Biochemist: The target is an unannotated protein from Ideonella paludis: MAAGLVDTLKGAGPFTVFAPTNEAFAAALTALKITKEALFADKALLTKILTYHVVSGAVLAADVLKLDGQEVTTLGGLTFKVTIDGDKVMVNTSNVIKTDILASNGVVHVIDAVLVPAA

The starting minibinder is: SEEEFFRDFDELRDIEYRVMKKNGLGRPGKRISIRNVILFMLMQMLGKEVLEKYMKELEKIENAKEYEKKVDEILLSFLENPENQ

Computed backbone of the complex, before any changes:
């Protein structure tokens, strides 16, 4: 899984990453009731969370606006639901707070809460 | 915070850009690679001290292939468990 992920991300992509803020990650550890040490010792869970934040393809803000009510399949196979409510753009319950940060082989959006897989 | 996110994110982007530019591989708009974004997320999860440690290590690398190899090594060290490395 890990070596395959790194090799995949070397590719041309494009990929889209939903990157949480520092505070979002701290809140996620509290919600999961684990320490960062425990999370990083659980490589399967860590990889599952990480790949939940990556989508194959370039998903720009303009594209997200067309996905209201729809599910998007992530690199790890799990889906999240896009919700548009006025000015608010959400992926599951996480707010998208910055969009369209261009990467060399993809796009980055900043979110205010970690996408946590359902147990 | 959003401000803290971008301060650290932009620093990593600039480190990668400097290395790539020195090797004739400069990219328009100082675009970060997705692998470095994923590395950034992992380092954020581990905390400021880890983030600063690895950024200092990456900052010293001048060869683009060595830079990319180091990024991959760090990523695998966080994600891989075959030998309990």
């Amino acid at each position: 899984m890990a070596a395959g992920l790194v090799d995949t991300l070397k590719g041309a992509g494009p990929f889209t990453v939903f990157a949480p803020t520092n505070e979002a990650f701290a809140a996620a550890l509290t919600a999961l009731k684990i320490t960062k040490e425990a999370l990083f010792a659980d490589k399967a869970l860590l990889t599952k969370i990480l790949t939940y934040h990556v989508v194959s393809g370039a998903v720009l803000a303009a594209d997200v606006l067309k996905l209201d009510g729809q599910e998007v399949t992530t690199l790890g196979g799990l889906t999240f639901k896009v919700t548009i409510d006025g000015d608010k753009v959400m992926v599951n319950t996480s707010n998208v707070i910055k969009t369209d940060i261009l990467a060399s082989n993809g796009v980055v959006h900043v979110i205010d809460a970690v996408l946590v897989p359902a147990a | 915070s959003e401000e803290e996110f971008f301060r650290d994110f932009d620093e990593l982007r600039d480190i990668e850009y400097r290395v790539m530019k020195k090797n004739g591989l400069g990219r328009p708009g100082k675009r970060i690679s997705i692998r470095n974004v994923i590395l950034f997320m992992l380092m954020q999860m581990l905390g400021k001290e880890v983030l600063e440690k690895y950024m200092k290590e990456l900052e010293k690398i001048e060869n683009a292939k060595e830079y990319e190899k180091k990024v991959d090594e760090i990523l695998l060290s966080f994600l891989e468990n075959p030998e309990n490395q």

Structural biologist: Every structure and binding outcome here is a computed prediction, not a measurement.

Biochemist: Do threonine in place of Ile34, valine in place of Leu42, alanine in place of Gly47 and aspartate in place of Ser77 give the target a stronger partner?

Structural biologist: No, a weaker one is predicted. In helix 2, Thr34 adds a hydrogen bond to target Asn105 but loses Phe15, Ala103 and Gly106, while Val42 loses target Leu46. Reduced hydrophobic contact may be the cost. The starting design remains our baseline.

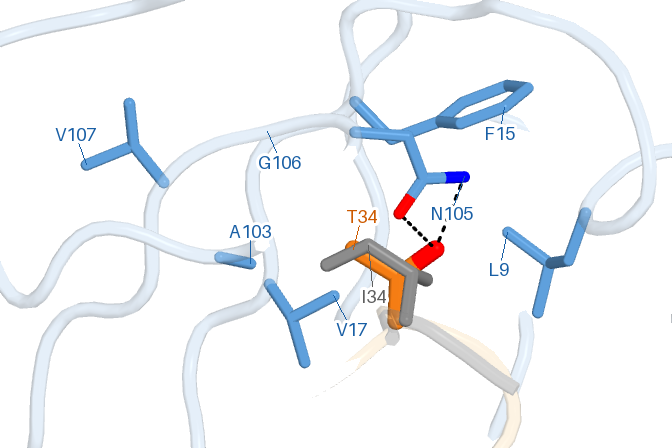
Threonine (orange) in place of Ile34 (gray), with target residues including Phe15, Val17 and Asn105 in blue. The close-ups each come from a single predicted structure, whose polar contacts are dashed; the text goes by what most predictions agree on, which may be fewer bonds.

Biochemist: Is affinity gained or lost with methionine in place of Ser1, phenylalanine in place of both Ile32 and Leu42, and leucine in place of Ser33?

Structural biologist: Predicted affinity drops sharply. Loop residue 32 keeps its backbone hydrogen bond to target Ser104, but residue 1 loses its bond to target Glu23, and Phe42 loses target Phe40. No single swap can be blamed.

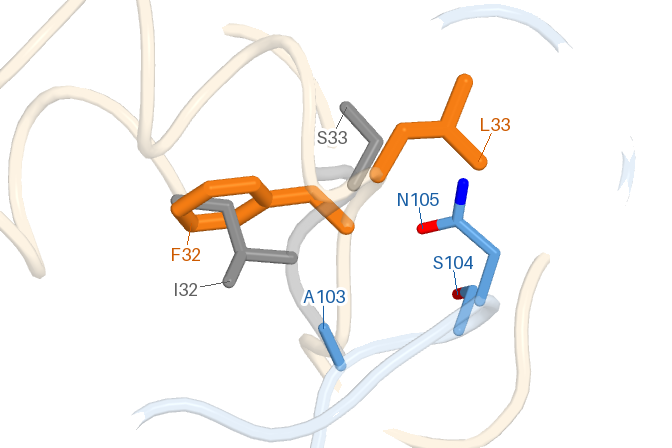
Phenylalanine in place of Ile32 and leucine in place of Ser33, beside target Ser104 and Asn105.

Biochemist: Are histidine in place of Ser1 and tyrosine in place of both Arg31 and Gln44 likely to strengthen binding?

Structural biologist: No, they are expected to weaken it. Tyr31 still lies along target Leu102 to Ser104, but Tyr44 only touches target Asn22, where glutamine's amide makes a hydrogen bond. Binder Phe6 also loses target Ile101.

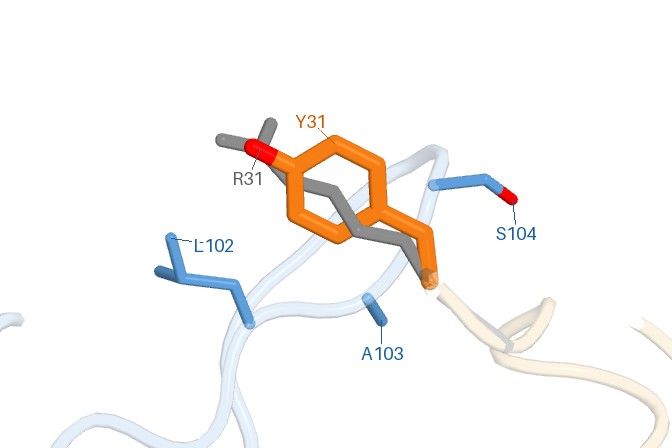
Tyrosine in place of Arg31, beside target Leu102, Ala103 and Ser104.

Biochemist: Would valine in place of both Met41 and Leu46, with tyrosine in place of Ser1, make binding worse or better?

Structural biologist: Worse, as modelled. The shorter Val41 trades target Pro20 and His53 for Phe25 and Leu50. Positions 1 and 46 lose their backbone hydrogen bonds to target Glu23 and Lys36, which may contribute.

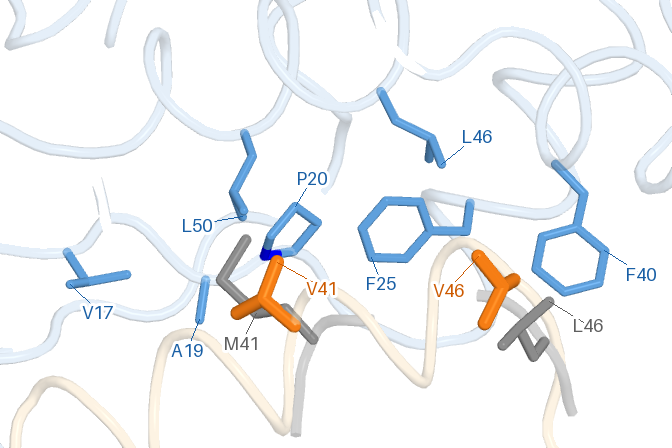
Valine in place of Met41 and Leu46, near target Ala19, Phe25 and Phe40.

Biochemist: Proline in place of Gly26, threonine in place of Ile38, and leucine in place of both Ile74 and Phe78: keep or toss?

Structural biologist: Either; predicted binding is about the same, so the baseline stays. Thr38 loses target Val17 but retains Leu9 and Leu50, and Leu78 still meets target Phe40. Both sites seem to tolerate smaller side chains.

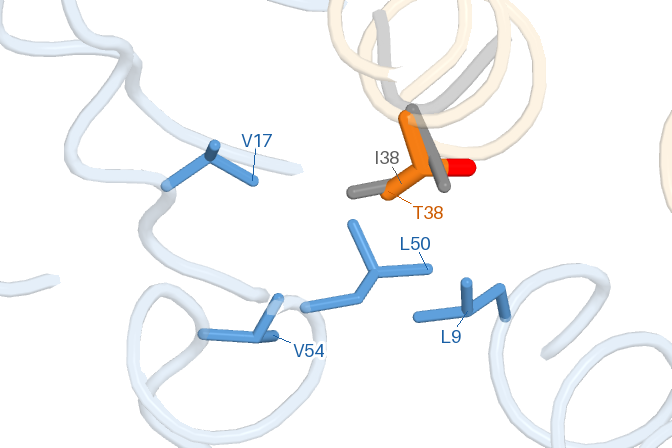
Threonine in place of Ile38, near target Leu9, Val17 and Leu50.

Biochemist: Is affinity enhanced with glutamate in place of Met41, lysine in place of Leu46 and glutamine in place of Leu79?

Structural biologist: No, computed affinity is diminished. Glu41 loses target His53, and Gln79, in helix 4, merely grazes the surface where leucine rests against target Leu46 and Leu50. Polar groups probably suit these largely greasy sites poorly.

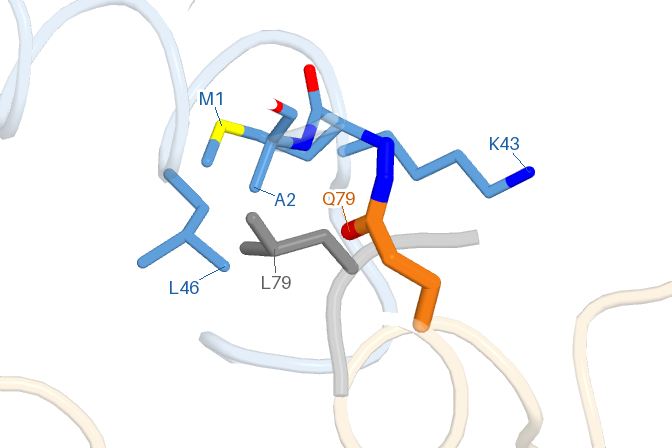
Glutamine in place of Leu79, with the old binder overlaid on the new pose, near target Ala2, Lys43 and Leu46.

Biochemist: Do aspartate in place of Glu4, asparagine in place of Glu68 and leucine in place of Glu83 make a stronger partner?

Structural biologist: Yes, a stronger one is predicted, and this variant becomes the baseline. Asp4, in helix 1, leaves target Asn22 but stays near the like-charged Glu23. Asn68 makes no steady contact, Leu83 brushes target Phe40, and binder Glu80 gains a hydrogen bond to target Ala3's backbone. These contacts don't clearly explain the gain.

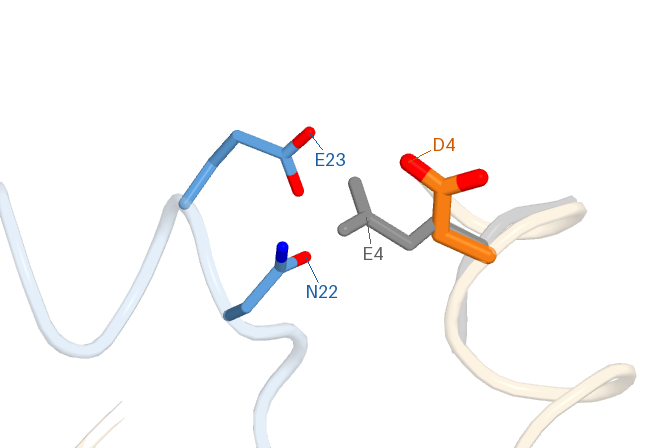
Aspartate in place of Glu4, beside target Asn22 and Glu23.

Biochemist: Does affinity rise or fall with tryptophan in place of Phe9, phenylalanine in place of Ile38, tyrosine in place of Met41 and glutamate in place of Asn81?

Structural biologist: It falls steeply in the prediction. Trp9 and Phe38 newly reach target Val108 and Val54, respectively, but Tyr41 loses target Ala19, Phe25 and His53. Bulky rings may keep helix 2 from seating well.

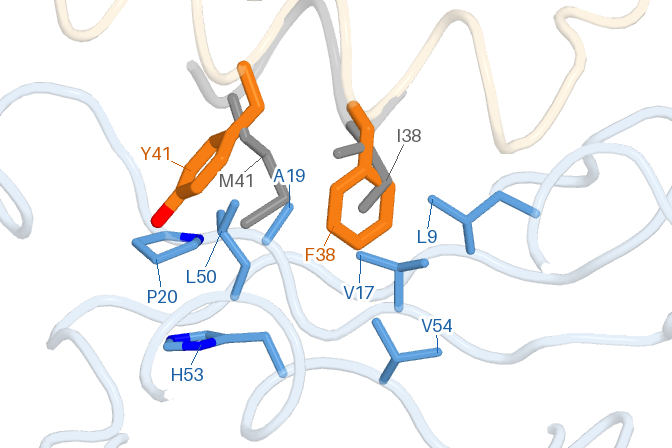
Tyrosine in place of Met41 and phenylalanine in place of Ile38, near target Pro20, Leu50 and His53.

Biochemist: Are threonine in place of Arg31, leucine in place of Ile32 and valine in place of Ile38 likely to strengthen binding?

Structural biologist: No, they are predicted to be neutral. The loop keeps its contacts with target Leu102 to Ser104, including a bond between backbones that needs no particular side chain. Val38 retains only target Leu9, apparently at little cost. The baseline stands.

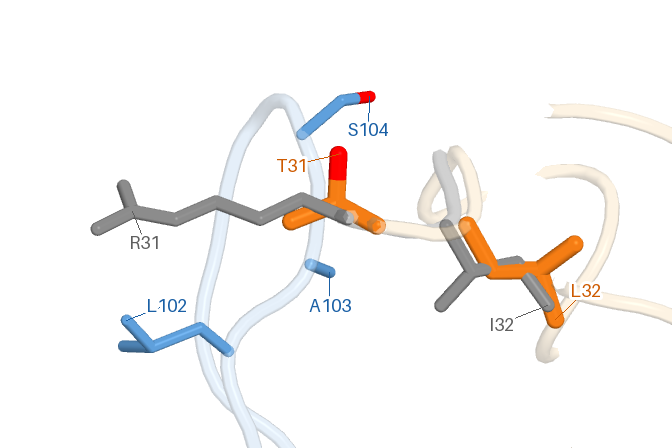
Threonine in place of Arg31 and leucine in place of Ile32, beside target Leu102 to Ser104.

Biochemist: Would binding be worse or better with tryptophan in place of both Phe5 and Glu80, valine in place of Ile38 and leucine in place of Met45?

Structural biologist: Neither, as computed, so none carries forward. Trp5 loses target Ala19 but reaches Thr21, Asn22 and Ile101 and hydrogen-bonds to Pro20's backbone. Leu45 trades target Phe40 for Leu39, and Trp80 shifts to target Lys43 and Thr47. Gains and losses may cancel.

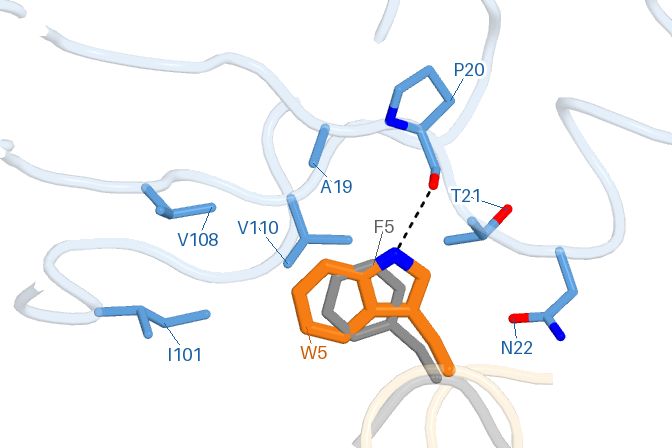
Tryptophan in place of Phe5, near target Pro20, Asn22 and Val110.

Biochemist: Histidine in place of Ile34, tyrosine in place of Leu76 and aspartate in place of Leu79: keep or toss?

Structural biologist: Toss; modelled binding is far worse. His34 loses target Phe15 and Val17, and Asp79 loses target Leu46 and Leu50. New hydrogen bonds, including Tyr76's to target Asp7 and Lys10, apparently cannot replace that hydrophobic contact.

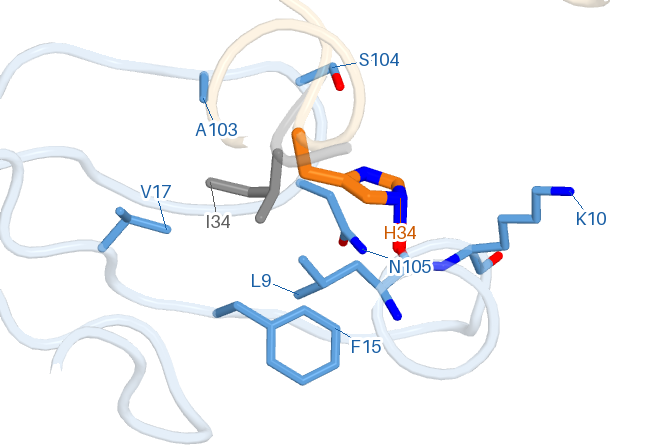
Histidine in place of Ile34, near target Leu9, Phe15, Val17 and Asn105.

Biochemist: Is affinity enhanced with valine in place of Ser1, methionine in place of Phe6, alanine in place of Leu42 and phenylalanine in place of Leu79?

Structural biologist: No, predicted affinity is greatly diminished. Ala42, presumably too short, loses target Phe40, Leu46 and Leu50, and Met6 loses target Val110. Phe79 keeps target Leu46 and Leu50 and adds Leu5 and Thr47, without rescuing the variant.

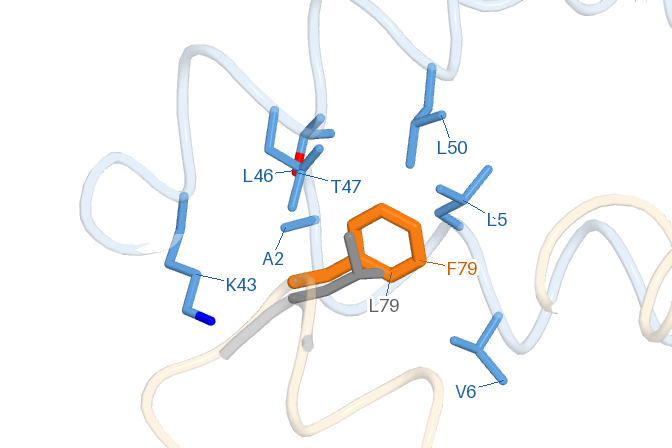
Phenylalanine in place of Leu79, near target Leu5, Leu46, Thr47 and Leu50.

Biochemist: Do asparagine in place of Asp10, alanine in place of Leu46, serine in place of Asn63 and leucine in place of Phe78 make a stronger partner?

Structural biologist: Yes, a stronger one is predicted, and all four enter the baseline. Ala46 and Leu78 still touch target Phe40, while positions 10 and 63 make no steady contact. Binder Glu80 gains a salt bridge to target Lys43, Leu83 reaches target Lys36, and Met41 reaches target Leu50. Less bulk around Phe40 might allow this, though no swap is isolated.

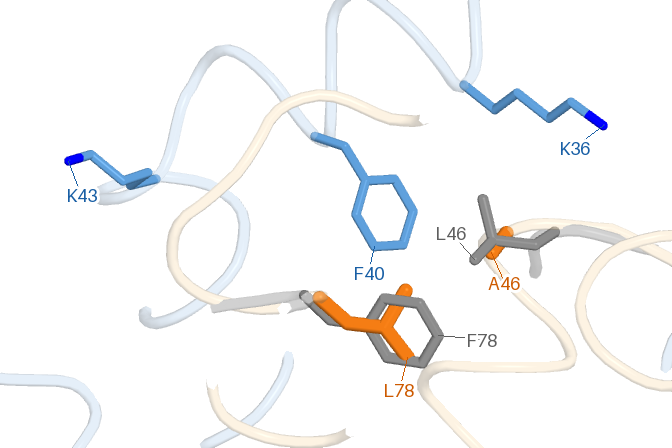
Alanine in place of Leu46 and leucine in place of Phe78, near target Lys36, Phe40 and Lys43.

Biochemist: Is affinity gained or lost with methionine in place of Leu76, isoleucine in place of both Leu78 and Pro82, and serine in place of Asn81?

Structural biologist: Lost, according to the prediction. Met76 keeps target Ala2, Ala3 and Val6, and Ile78 keeps target Phe40. The harm may be indirect, since the contacts just gained by binder Glu80, Leu83 and Met41 disappear.

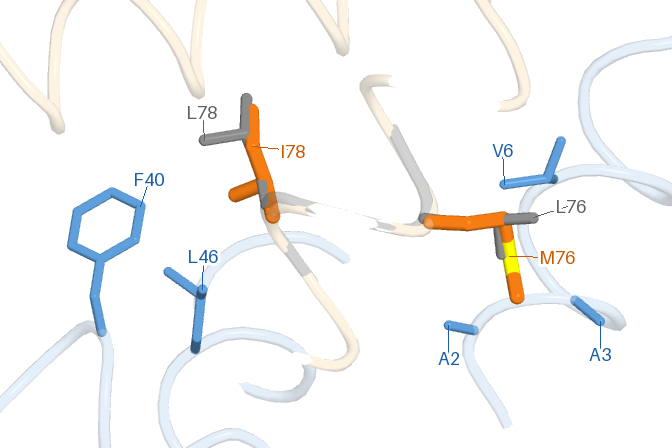
Methionine in place of Leu76 and isoleucine in place of Leu78, near target Ala3, Val6 and Phe40.

Biochemist: Are tyrosine in place of Phe5, glycine in place of Ala46, isoleucine in place of Leu75 and alanine in place of Glu80 likely to strengthen binding?

Structural biologist: No, weaker binding is expected. Ile75 keeps target Val6, but Tyr5 trades target Ala19 and Pro20 for Thr21. Gly46, lacking a methyl group, loses target Phe40, and uncharged Ala80 cannot form the salt bridge.

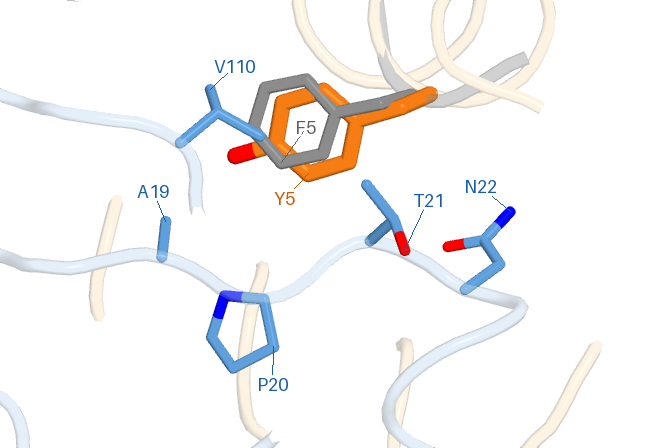
Tyrosine in place of Phe5, near target Ala19, Pro20, Thr21 and Val110.

Biochemist: Would leucine in place of Phe9, isoleucine in place of Ala46 and valine in place of Asn81 make binding worse or better?

Structural biologist: Far worse, as modelled. Ile46 keeps alanine's contacts, but binder Leu9 no longer reaches target Ile101, and Gln44 loses its hydrogen bond to target Asn22. The ring's reach at position 9 may matter.

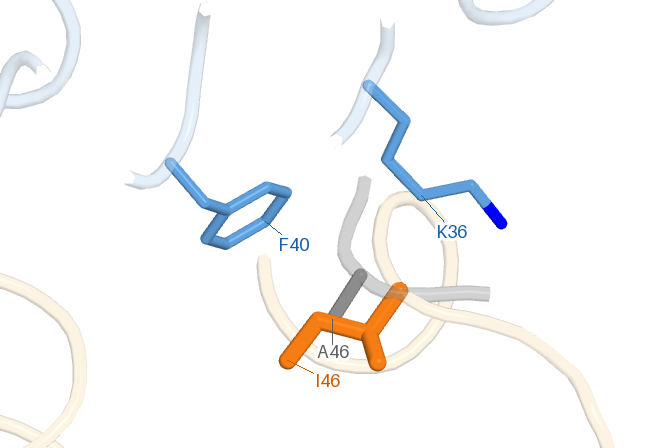
Isoleucine in place of Ala46, beside target Lys36 and Phe40.

Biochemist: Proline in place of Ile32, valine in place of Ile38, methionine in place of Leu75 and glycine in place of Asn81: keep or toss?

Structural biologist: Either; predicted binding is comparable, and the baseline stays. Pro32 preserves the backbone bond to target Ser104. Met75 adds target Leu9, perhaps offsetting Val38's loss of target Val17 and Glu80's broken salt bridge.

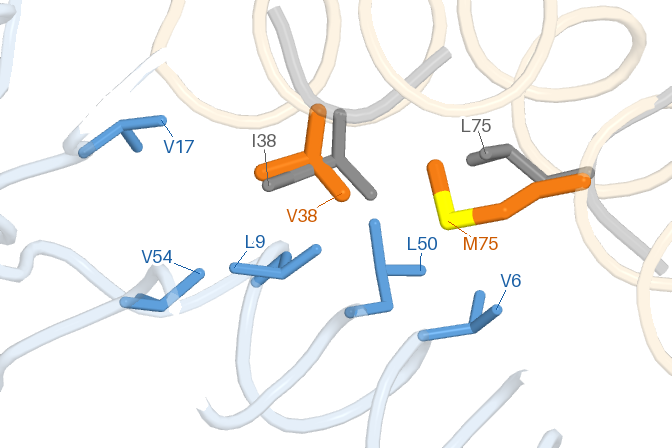
Valine in place of Ile38 and methionine in place of Leu75, near target Val6, Leu9 and Leu50.

Biochemist: Which design is best overall?

Structural biologist: The current baseline, carrying Asp4, Asn10, Ala46, Ser63, Asn68, Leu78 and Leu83, is predicted to bind better than the start: SEEDFFRDFNELRDIEYRVMKKNGLGRPGKRISIRNVILFMLMQMAGKEVLEKYMKELEKIESAKEYNKKVDEILLSLLENPLNQ

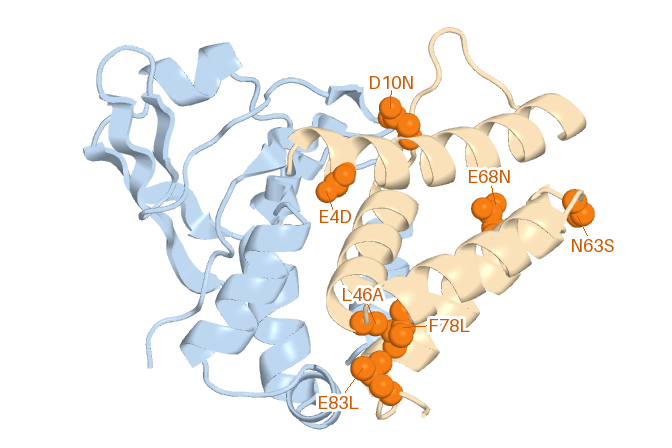
The final complex, with the target pale blue, the binder pale orange and changed side chains as orange spheres.

Biochemist: What does this target want from a binder?

Structural biologist: The predictions favor a broad hydrophobic face, though grouped swaps make each preference an inference. On helix 2, that means Ile34 against target Phe15 and Val17, flexible Met41 against target Ala19 and His53, and Leu42 against target Leu46 and Leu50. Aromatic rings at binder positions 5, 6 and 9 cover the patch around target Ile101 and Val110, while helix 4 supplies nonpolar residues at 75, 76 and 79.

At the edges, they favor Ala46 and Leu78 beside target Phe40, Glu80 near target Lys43, and a backbone bond from position 32 to target Ser104. Position 38 tolerates smaller residues. They disfavor polar replacements at 34, 41 or 79, rings at 38, 41 or 42, and shrinking 9 or 42.